# Mutating a minibinder against an Actinomyces carboxymethylenebutenolidase

The binder covers a mostly loop-built surface of carboxymethylenebutenolidase from Actinomyces, where a nonpolar patch of proline, leucine and methionine is bordered by arginines, histidines and an aspartate. The binder has 78 residues and meets this surface with two helices and an N-terminal loop. All structures and outcomes here are computed predictions, untested by experiment.

Target sequence: MPVLRVPLTVPTREGGVLDGVLSRPAELALTGEDAVAAPSGARPPLVVVSHGFRSDLTRTQPVADDLAEAGAATYRFTFRGGSAAGDMTGMSVLTEIADLADVIDAALAGSASGEGEWGAVDATRLALVGQSQGGAVSLYTAARRPESVASVVAWYPALCITDDLHRGLGSLDAVGETFTWMGQLLGRRYAADVWDLDVDAELARVTAPTLLVHGTHDPLVPLTWSERAADVIPDARLLRVNGAQHGFHATDLATALAATRAHLARTGIL

Starting binder: DDDDNVFDEDEIEEMTAAFMDRKNRLMDRLKDDDDDDDDEEELEELRMDYIAFMFRISSSPDVNPELLSKFKNEFKGL

Computed backbone of the complex, before any changes:
Amino acid sequence: MPVLRVPLTVPTREGGVLDGVLSRPAELALTGEDAVAAPSGARPPLVVVSHGFRSDLTRTQPVADDLAEAGAATYRFTFRGGSAAGDMTGMSVLTEIADLADVIDAALAGSASGEGEWGAVDATRLALVGQSQGGAVSLYTAARRPESVASVVAWYPALCITDDLHRGLGSLDAVGETFTWMGQLLGRRYAADVWDLDVDAELARVTAPTLLVHGTHDPLVPLTWSERAADVIPDARLLRVNGAQHGFHATDLATALAATRAHLARTGIL
Amino acid sequence: DDDDNVFDEDEIEEMTAAFMDRKNRLMDRLKDDDDDDDDEEELEELRMDYIAFMFRISSSPDVNPELLSKFKNEFKGL
Repeated sequence: MPVLRVPLTVPTREGGVLDGVLSRPAELALTGEDAVAAPSGARPPLVVVSHGFRSDLTRTQPVADDLAEAGAATYRFTFRGGSAAGDMTGMSVLTEIADLADVIDAALAGSASGEGEWGAVDATRLALVGQSQGGAVSLYTAARRPESVASVVAWYPALCITDDLHRGLGSLDAVGETFTWMGQLLGRRYAADVWDLDVDAELARVTAPTLLVHGTHDPLVPLTWSERAADVIPDARLLRVNGAQHGFHATDLATALAATRAHLARTGIL
Repeated sequence: DDDDNVFDEDEIEEMTAAFMDRKNRLMDRLKDDDDDDDDEEELEELRMDYIAFMFRISSSPDVNPELLSKFKNEFKGL
């Protein structure tokens, strides 16, 4: 299926801007090289795709393109302070939840108005797909916005962050205005914002049907975190990718993509 | 049940072998194609996974010291 790709920014409530790409099925590819809203019966559903720690929208392109070729509209974007190409010291799981909420709100408003690029999607049928930290952010967003999120897929969600910070730092008193974590300079808020996060309480609030996809040999996020999430989330399934570590490539990527499409089809998004 | 052991000794040995295999395959590809952007991204993923793995095993009371030392030596310079 031909896919139209459109750069699309989202303003944040704090006055910044998120850079992203909206990809959607092109009905018949009717006009030249420019994106055109085609007259059609039903607008496609929306899947918002969230990248992981120290990453950006280029790392989510394979997922976003696969789902767009399957018939969804997809939006992939870079979180504020999410990329190592810039300053990460203002970023935390909570700032990323806020960014994802701003994306959802922009999509809902534009979809409802029928104007602009969001007018080409049906944002009332919205799923979240997230990788690593973006997987955790997607789950926490679904927990906090149950009426906005119809389906969730989380690849190796980084639900371990609070526990790891406690284990590695011992106390917030040992952290200055910045600190180095996983080879990156971060601001104190990265630890402080989630220091008291109750992961089980968040996950118990996820009412959307959820697929967790996790490698059995993942050193960055142990599989046990997705096993725990599958026990706590009321409507969850876990796919274990045998032998996979963190990040999917080759046949593991193909397996994860197929499972993601199957879940989204089962839950009415595809 | 409040144990600091994320992985048991058998899991640590299995994951260490997987790391060695992944590293060796990546190093062999880098000899053959030094301009591949996918190889550069995979090298960075390997470094991040190494940092994370060391974090997880360094506090475990079940870690075999000889295995840990051998593993650190294999990853020197990455």

Binder helix 1 runs past target H217, P219 and Q245. Helix 2 stretches from target R54, R59 and H249, across M182 and L220, to D164 and R167, while the binder's loop rests on target P222. Each variant is built on the baseline, the best design so far.

## Variant 1: positions 14 and 18

With E to L at position 14 and A to K at position 18, both in helix 1, predicted binding is impaired. Binder L14 still lies against target H217 but cannot make the glutamate's hydrogen bond to it. Binder A18 only grazes target Q245, whereas K18 reaches H217. The missing hydrogen bond is a plausible cost, though either mutation could be responsible. Neither is kept.

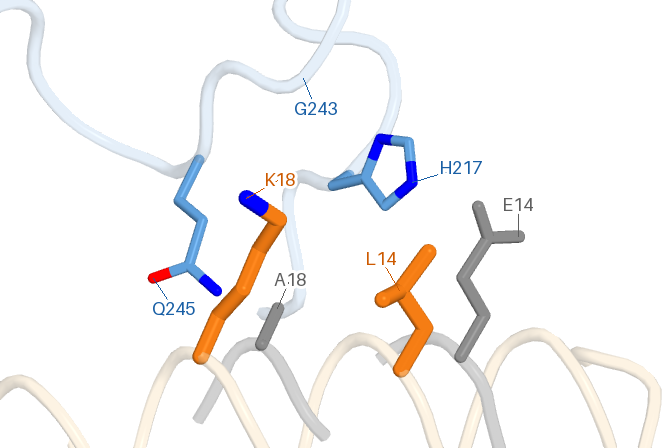
E to L at position 14 and A to K at position 18 near target H217, G243 and Q245, with old side chains gray, new ones orange and target residues blue. Each close-up shows one of several predicted models, with close polar atoms joined by dashes; the discussion ignores those that don't recur across predictions.

## Variant 2: position 6

The variant with V to Q at position 6 is predicted to perform on par with the baseline. This loop residue gives up its packing on target P222 and just brushes target R167. Meanwhile, binder N5 gains a hydrogen bond and packing with target W225, which may compensate. Valine stays.

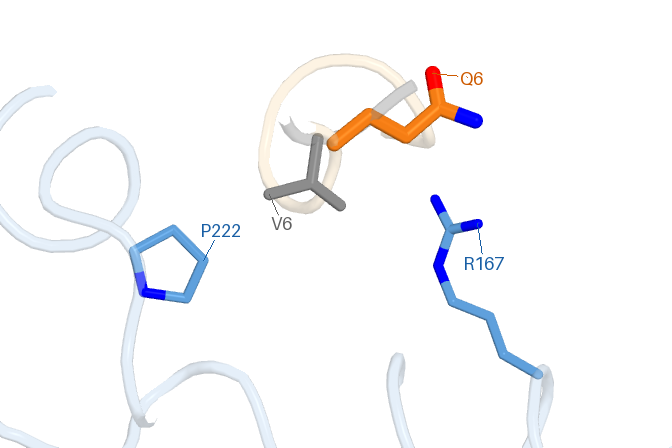
V to Q at position 6, with target R167 and P222.

## Variant 3: position 52

For A to D at position 52, the computed effect on binding is strongly unfavorable. Binder A52, in helix 2, sits against target L220, and with aspartate the binder has no reliably predicted placement. Forcing a larger, charged group into this nonpolar spot probably costs both room and hydration. Alanine stays.

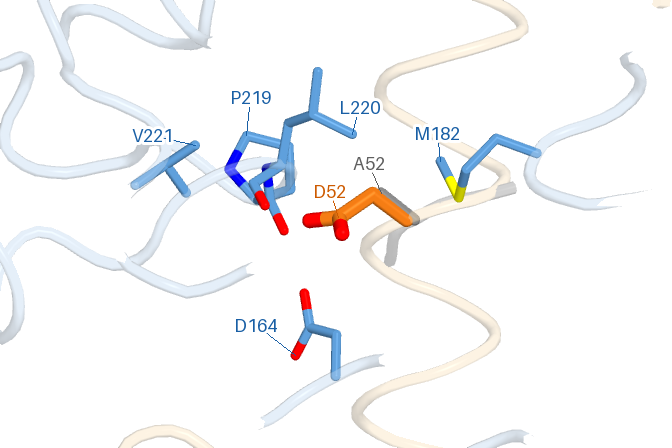
A to D at position 52, overlaid on the earlier pose, with target D164, M182, P219, L220 and V221.

## Variant 4: position 45

E to D at position 45 pushes predicted binding upward. Both acids form a salt bridge with target R59 and a hydrogen bond with target H249 from helix 2. The differences lie elsewhere: binder R22 now packs against target Q245, binder E41 against target R59, and binder E42 against target H249. Aspartate is one methylene shorter, so it may draw the helix closer while preserving the same bonds. This variant becomes the baseline.

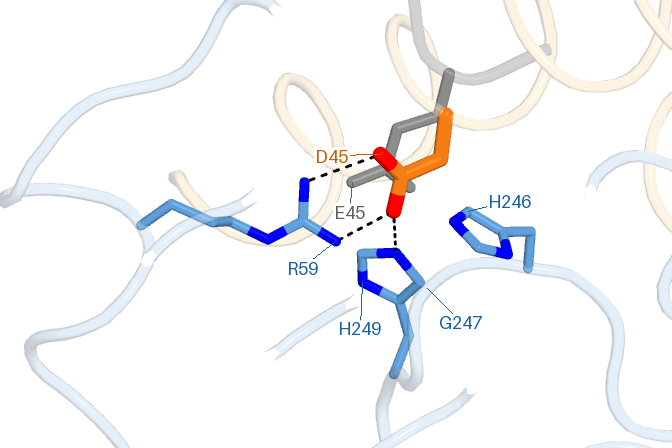
E to D at position 45, with target R59, H246, G247 and H249.

## Variant 5: position 41

Were the binder to take on E to K at position 41, the expected result would be a loss of binding. Binder E41, in helix 2, touches target R59 and H249 and forms a salt bridge with the arginine. Lysine retains only packing on R59, and the salt bridge from binder E44 to target R54 also disappears. A positive charge probably sits poorly beside these arginines. The mutation is dropped.

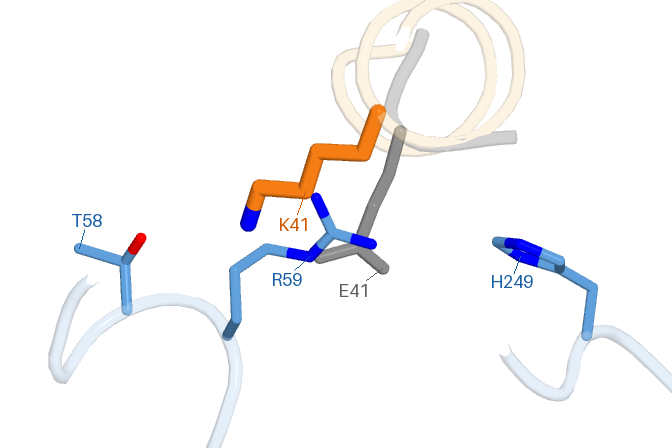
E to K at position 41, with target T58, R59 and H249.

## Variant 6: position 56

With R to Y at position 56, binding is expected to increase relative to the baseline. Binder R56, in helix 2, forms a salt bridge with target D164 but also lies near the like-charged target R167. Tyrosine hydrogen-bonds to D164 and packs against it. It retains the contact with target P222 and the hydrogen bond to the target L220 backbone, losing the one to the P219 backbone. A neutral ring with a hydroxyl seems to suit this mixed surface, offering packing and hydrogen bonds without repulsion. Y56 joins D45 in the baseline.

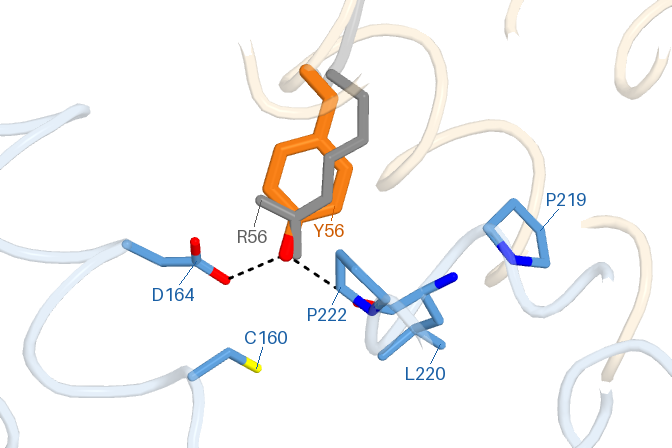
R to Y at position 56, with target C160, D164, P219, L220 and P222.

## Variant 7: positions 7 and 41

With F to A at position 7 and E to W at position 41, predicted binding is severely impaired. Binder F7 rests on target P222, while alanine has no lasting contact. Binder W41 spreads over target T58, R59 and P62, giving up the salt bridge to R59 and the contact with H249. Binder V6 also leaves target P222, and binder F55 and Y56 lose contacts with target D164. Both ends of the interface are disturbed, so the damage cannot be assigned to one mutation. Both are discarded.

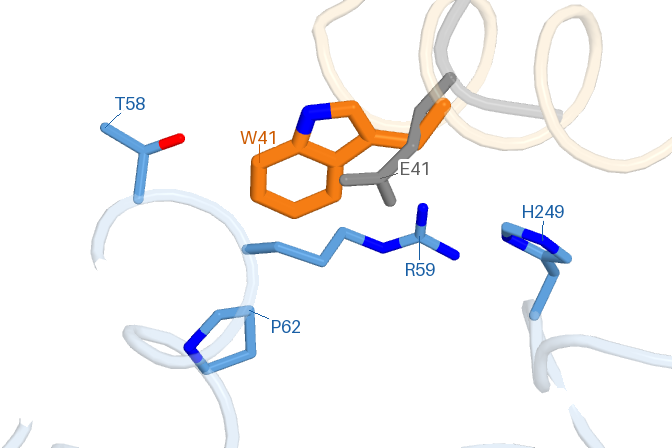
E to W at position 41, with target T58, R59, P62 and H249.

## Variant 8: position 53

The variant with F to L at position 53 performs about as well as the baseline in prediction. Either side chain packs on target P219 from helix 2, suggesting that an aromatic ring is dispensable here. Binder F19 loses its contact with that proline, while binder A18 gains a backbone hydrogen bond with target Q245 and binder M48 meets target F53. The binder keeps its phenylalanine.

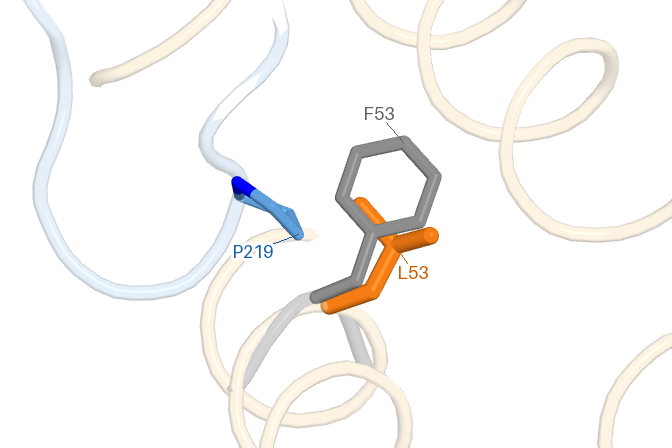
F to L at position 53, with target P219.

## Variant 9: positions 15 and 41

For M to L at position 15 together with E to N at position 41, the predicted effect is favorable. In helix 1, binder L15 keeps methionine's contact with target H217 but not with P219. Binder N41 still lies against target R59, without the salt bridge or the H249 contact. Binder A18, F19 and M48 change contacts just as in variant 8, which brought no gain.

The contacts therefore leave the improvement unexplained, and neither mutation can be credited alone. The salt bridge at position 41 does appear dispensable in this combination. Both mutations enter the baseline.

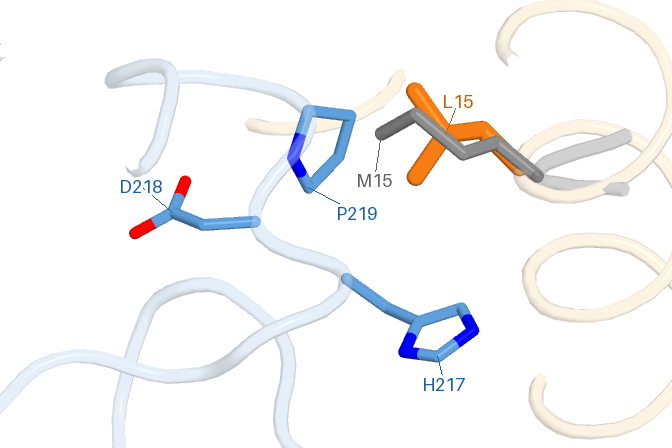
M to L at position 15, with target H217, D218 and P219.

## Variant 10: position 49

D to N at position 49 leaves predicted binding about where it was. Binder D49, in helix 2, touches target P219 and sits near the like-charged target D218. Asparagine removes that charge, keeps the proline contact, and adds packing on target H246 and a hydrogen bond to its backbone. These apparent gains do not show in the outcome, and aspartate stays.

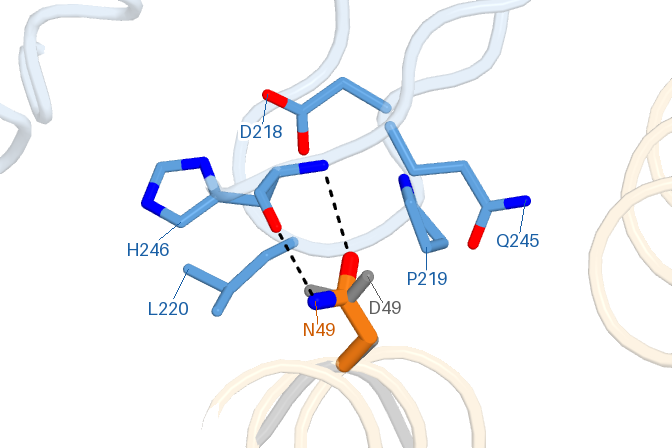
D to N at position 49, with target D218, P219, L220, Q245 and H246.

## Variant 11: position 50

Were the binder to adopt Y to K at position 50, essentially no change in binding would be expected. Neither residue makes sustained contact with the target from this helix 2 position, which likely explains the tolerance. Binder D4 picks up a backbone hydrogen bond with target R167, to no evident benefit. The baseline stands.

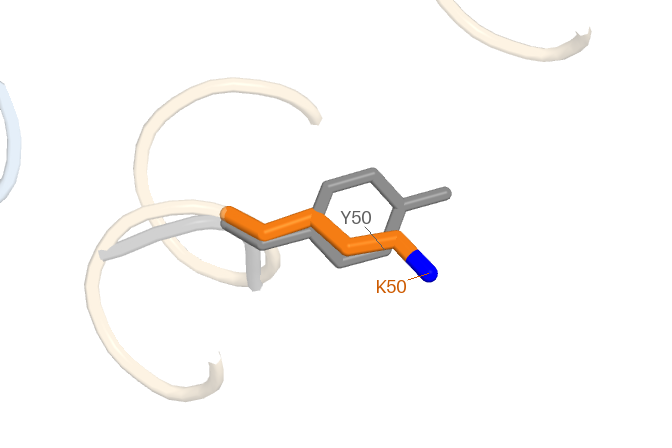
Y to K at position 50, with no target residue close enough to draw.

## Variant 12: positions 4 and 53

With D to L at position 4 and F to I at position 53, binding is expected to fall below the baseline. Binder D4 only skims target R167, whereas L4 packs on target T224 and makes a backbone hydrogen bond with it. Binder I53 still contacts target P219, as binder L15 now does too. However, binder V6 leaves target R167, and binder Y56 loses its hydrogen bond and packing with target D164. A shifted loop may unsettle that region, but the isoleucine could also contribute. Neither mutation is kept.

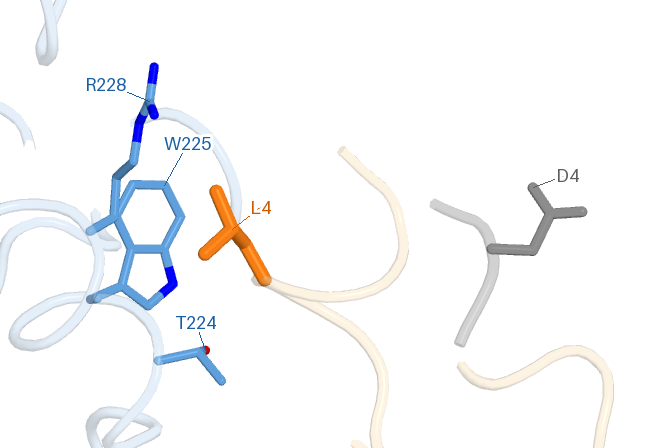
D to L at position 4, with the old binder overlaid on the new pose and target T224, W225 and R228 drawn.

## Variant 13: position 2

With D to S at position 2, predicted binding is essentially unchanged. Neither side chain holds a contact with the target, so the charge at this tip of the loop seems to matter little. Aspartate stays.

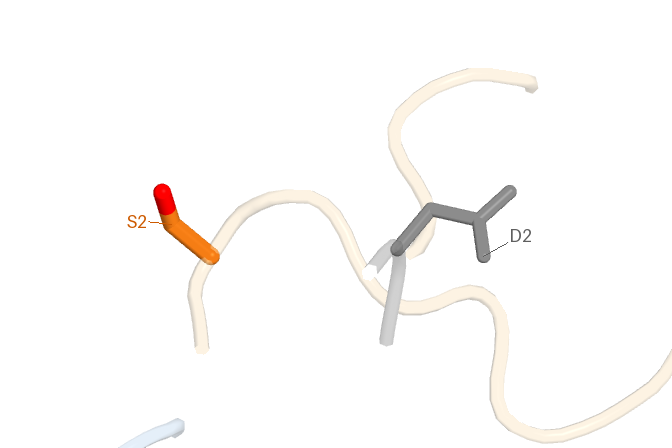
D to S at position 2, with the old binder overlaid on the new pose and no target residue near enough to draw.

## Variant 14: position 56

The variant with Y to R at position 56 is predicted to perform far worse than the baseline. Arginine restores the salt bridge to target D164 and the hydrogen bond to the target P219 backbone, but loses the ring's packing on target D164 and L220. Binder V6 and S59 both lose contact with target R167. Together with variant 6, this suggests that the ring's fit is worth more here than a charge pair. Tyrosine stays.

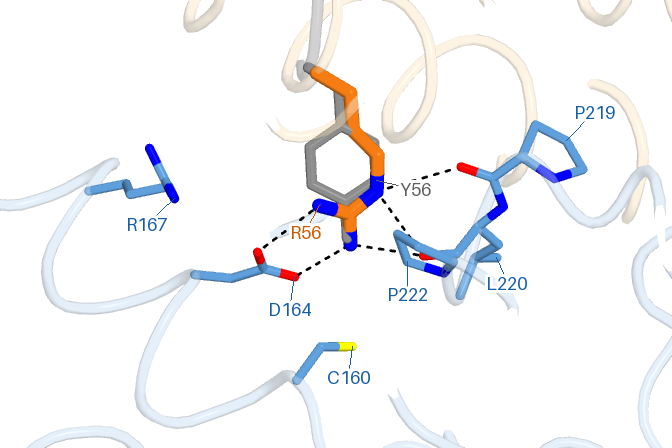
Y to R at position 56, with target C160, D164, R167, P219, L220 and P222.

## The final design and what the target favors

The best design is variant 9, which carries M to L at position 15, E to N at position 41, E to D at position 45 and R to Y at position 56. Its interface is modelled with confidence, and its predicted binding is far better than the starting binder's.

Final binder: DDDDNVFDEDEIEELTAAFMDRKNRLMDRLKDDDDDDDDENELEDLRMDYIAFMFYISSSPDVNPELLSKFKNEFKGL

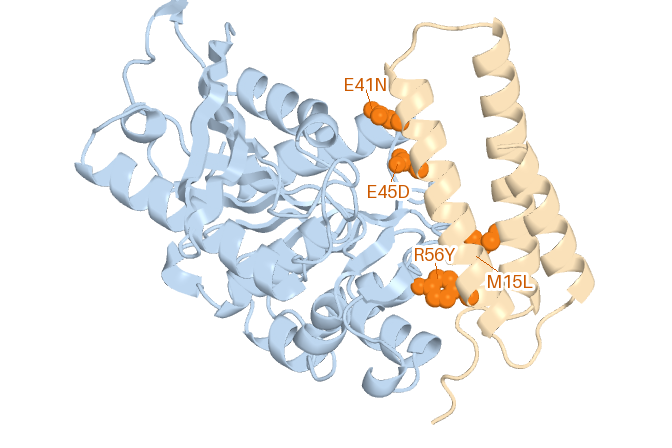
The final complex, with the target pale blue, the binder pale orange and side chains that differ from the start as orange spheres.

The predictions favor a binder whose helix 2 carries a short acid at position 45, pairing with target R59 and H249, and a tyrosine at position 56, bonding to target D164 while covering L220 and P222. Between them, they favor a nonpolar center: alanine at position 52 against target M182 and L220, and phenylalanine or leucine at position 53 on target P219. Binder M48, I51 and F55 extend this packing, though they are never varied.

Support for the flanks comes from paired mutations and is less certain. It points to keeping binder F7 on target P222, binder E14 and L15 on target H217, and the neutral binder N41 beside target R59. The substitutions tried at positions 2, 6, 49 and 50 make little predicted difference. The predictions argue against aspartate at position 52, lysine at position 41 and arginine at position 56, and suggest caution with any change that loosens the hold on target D164.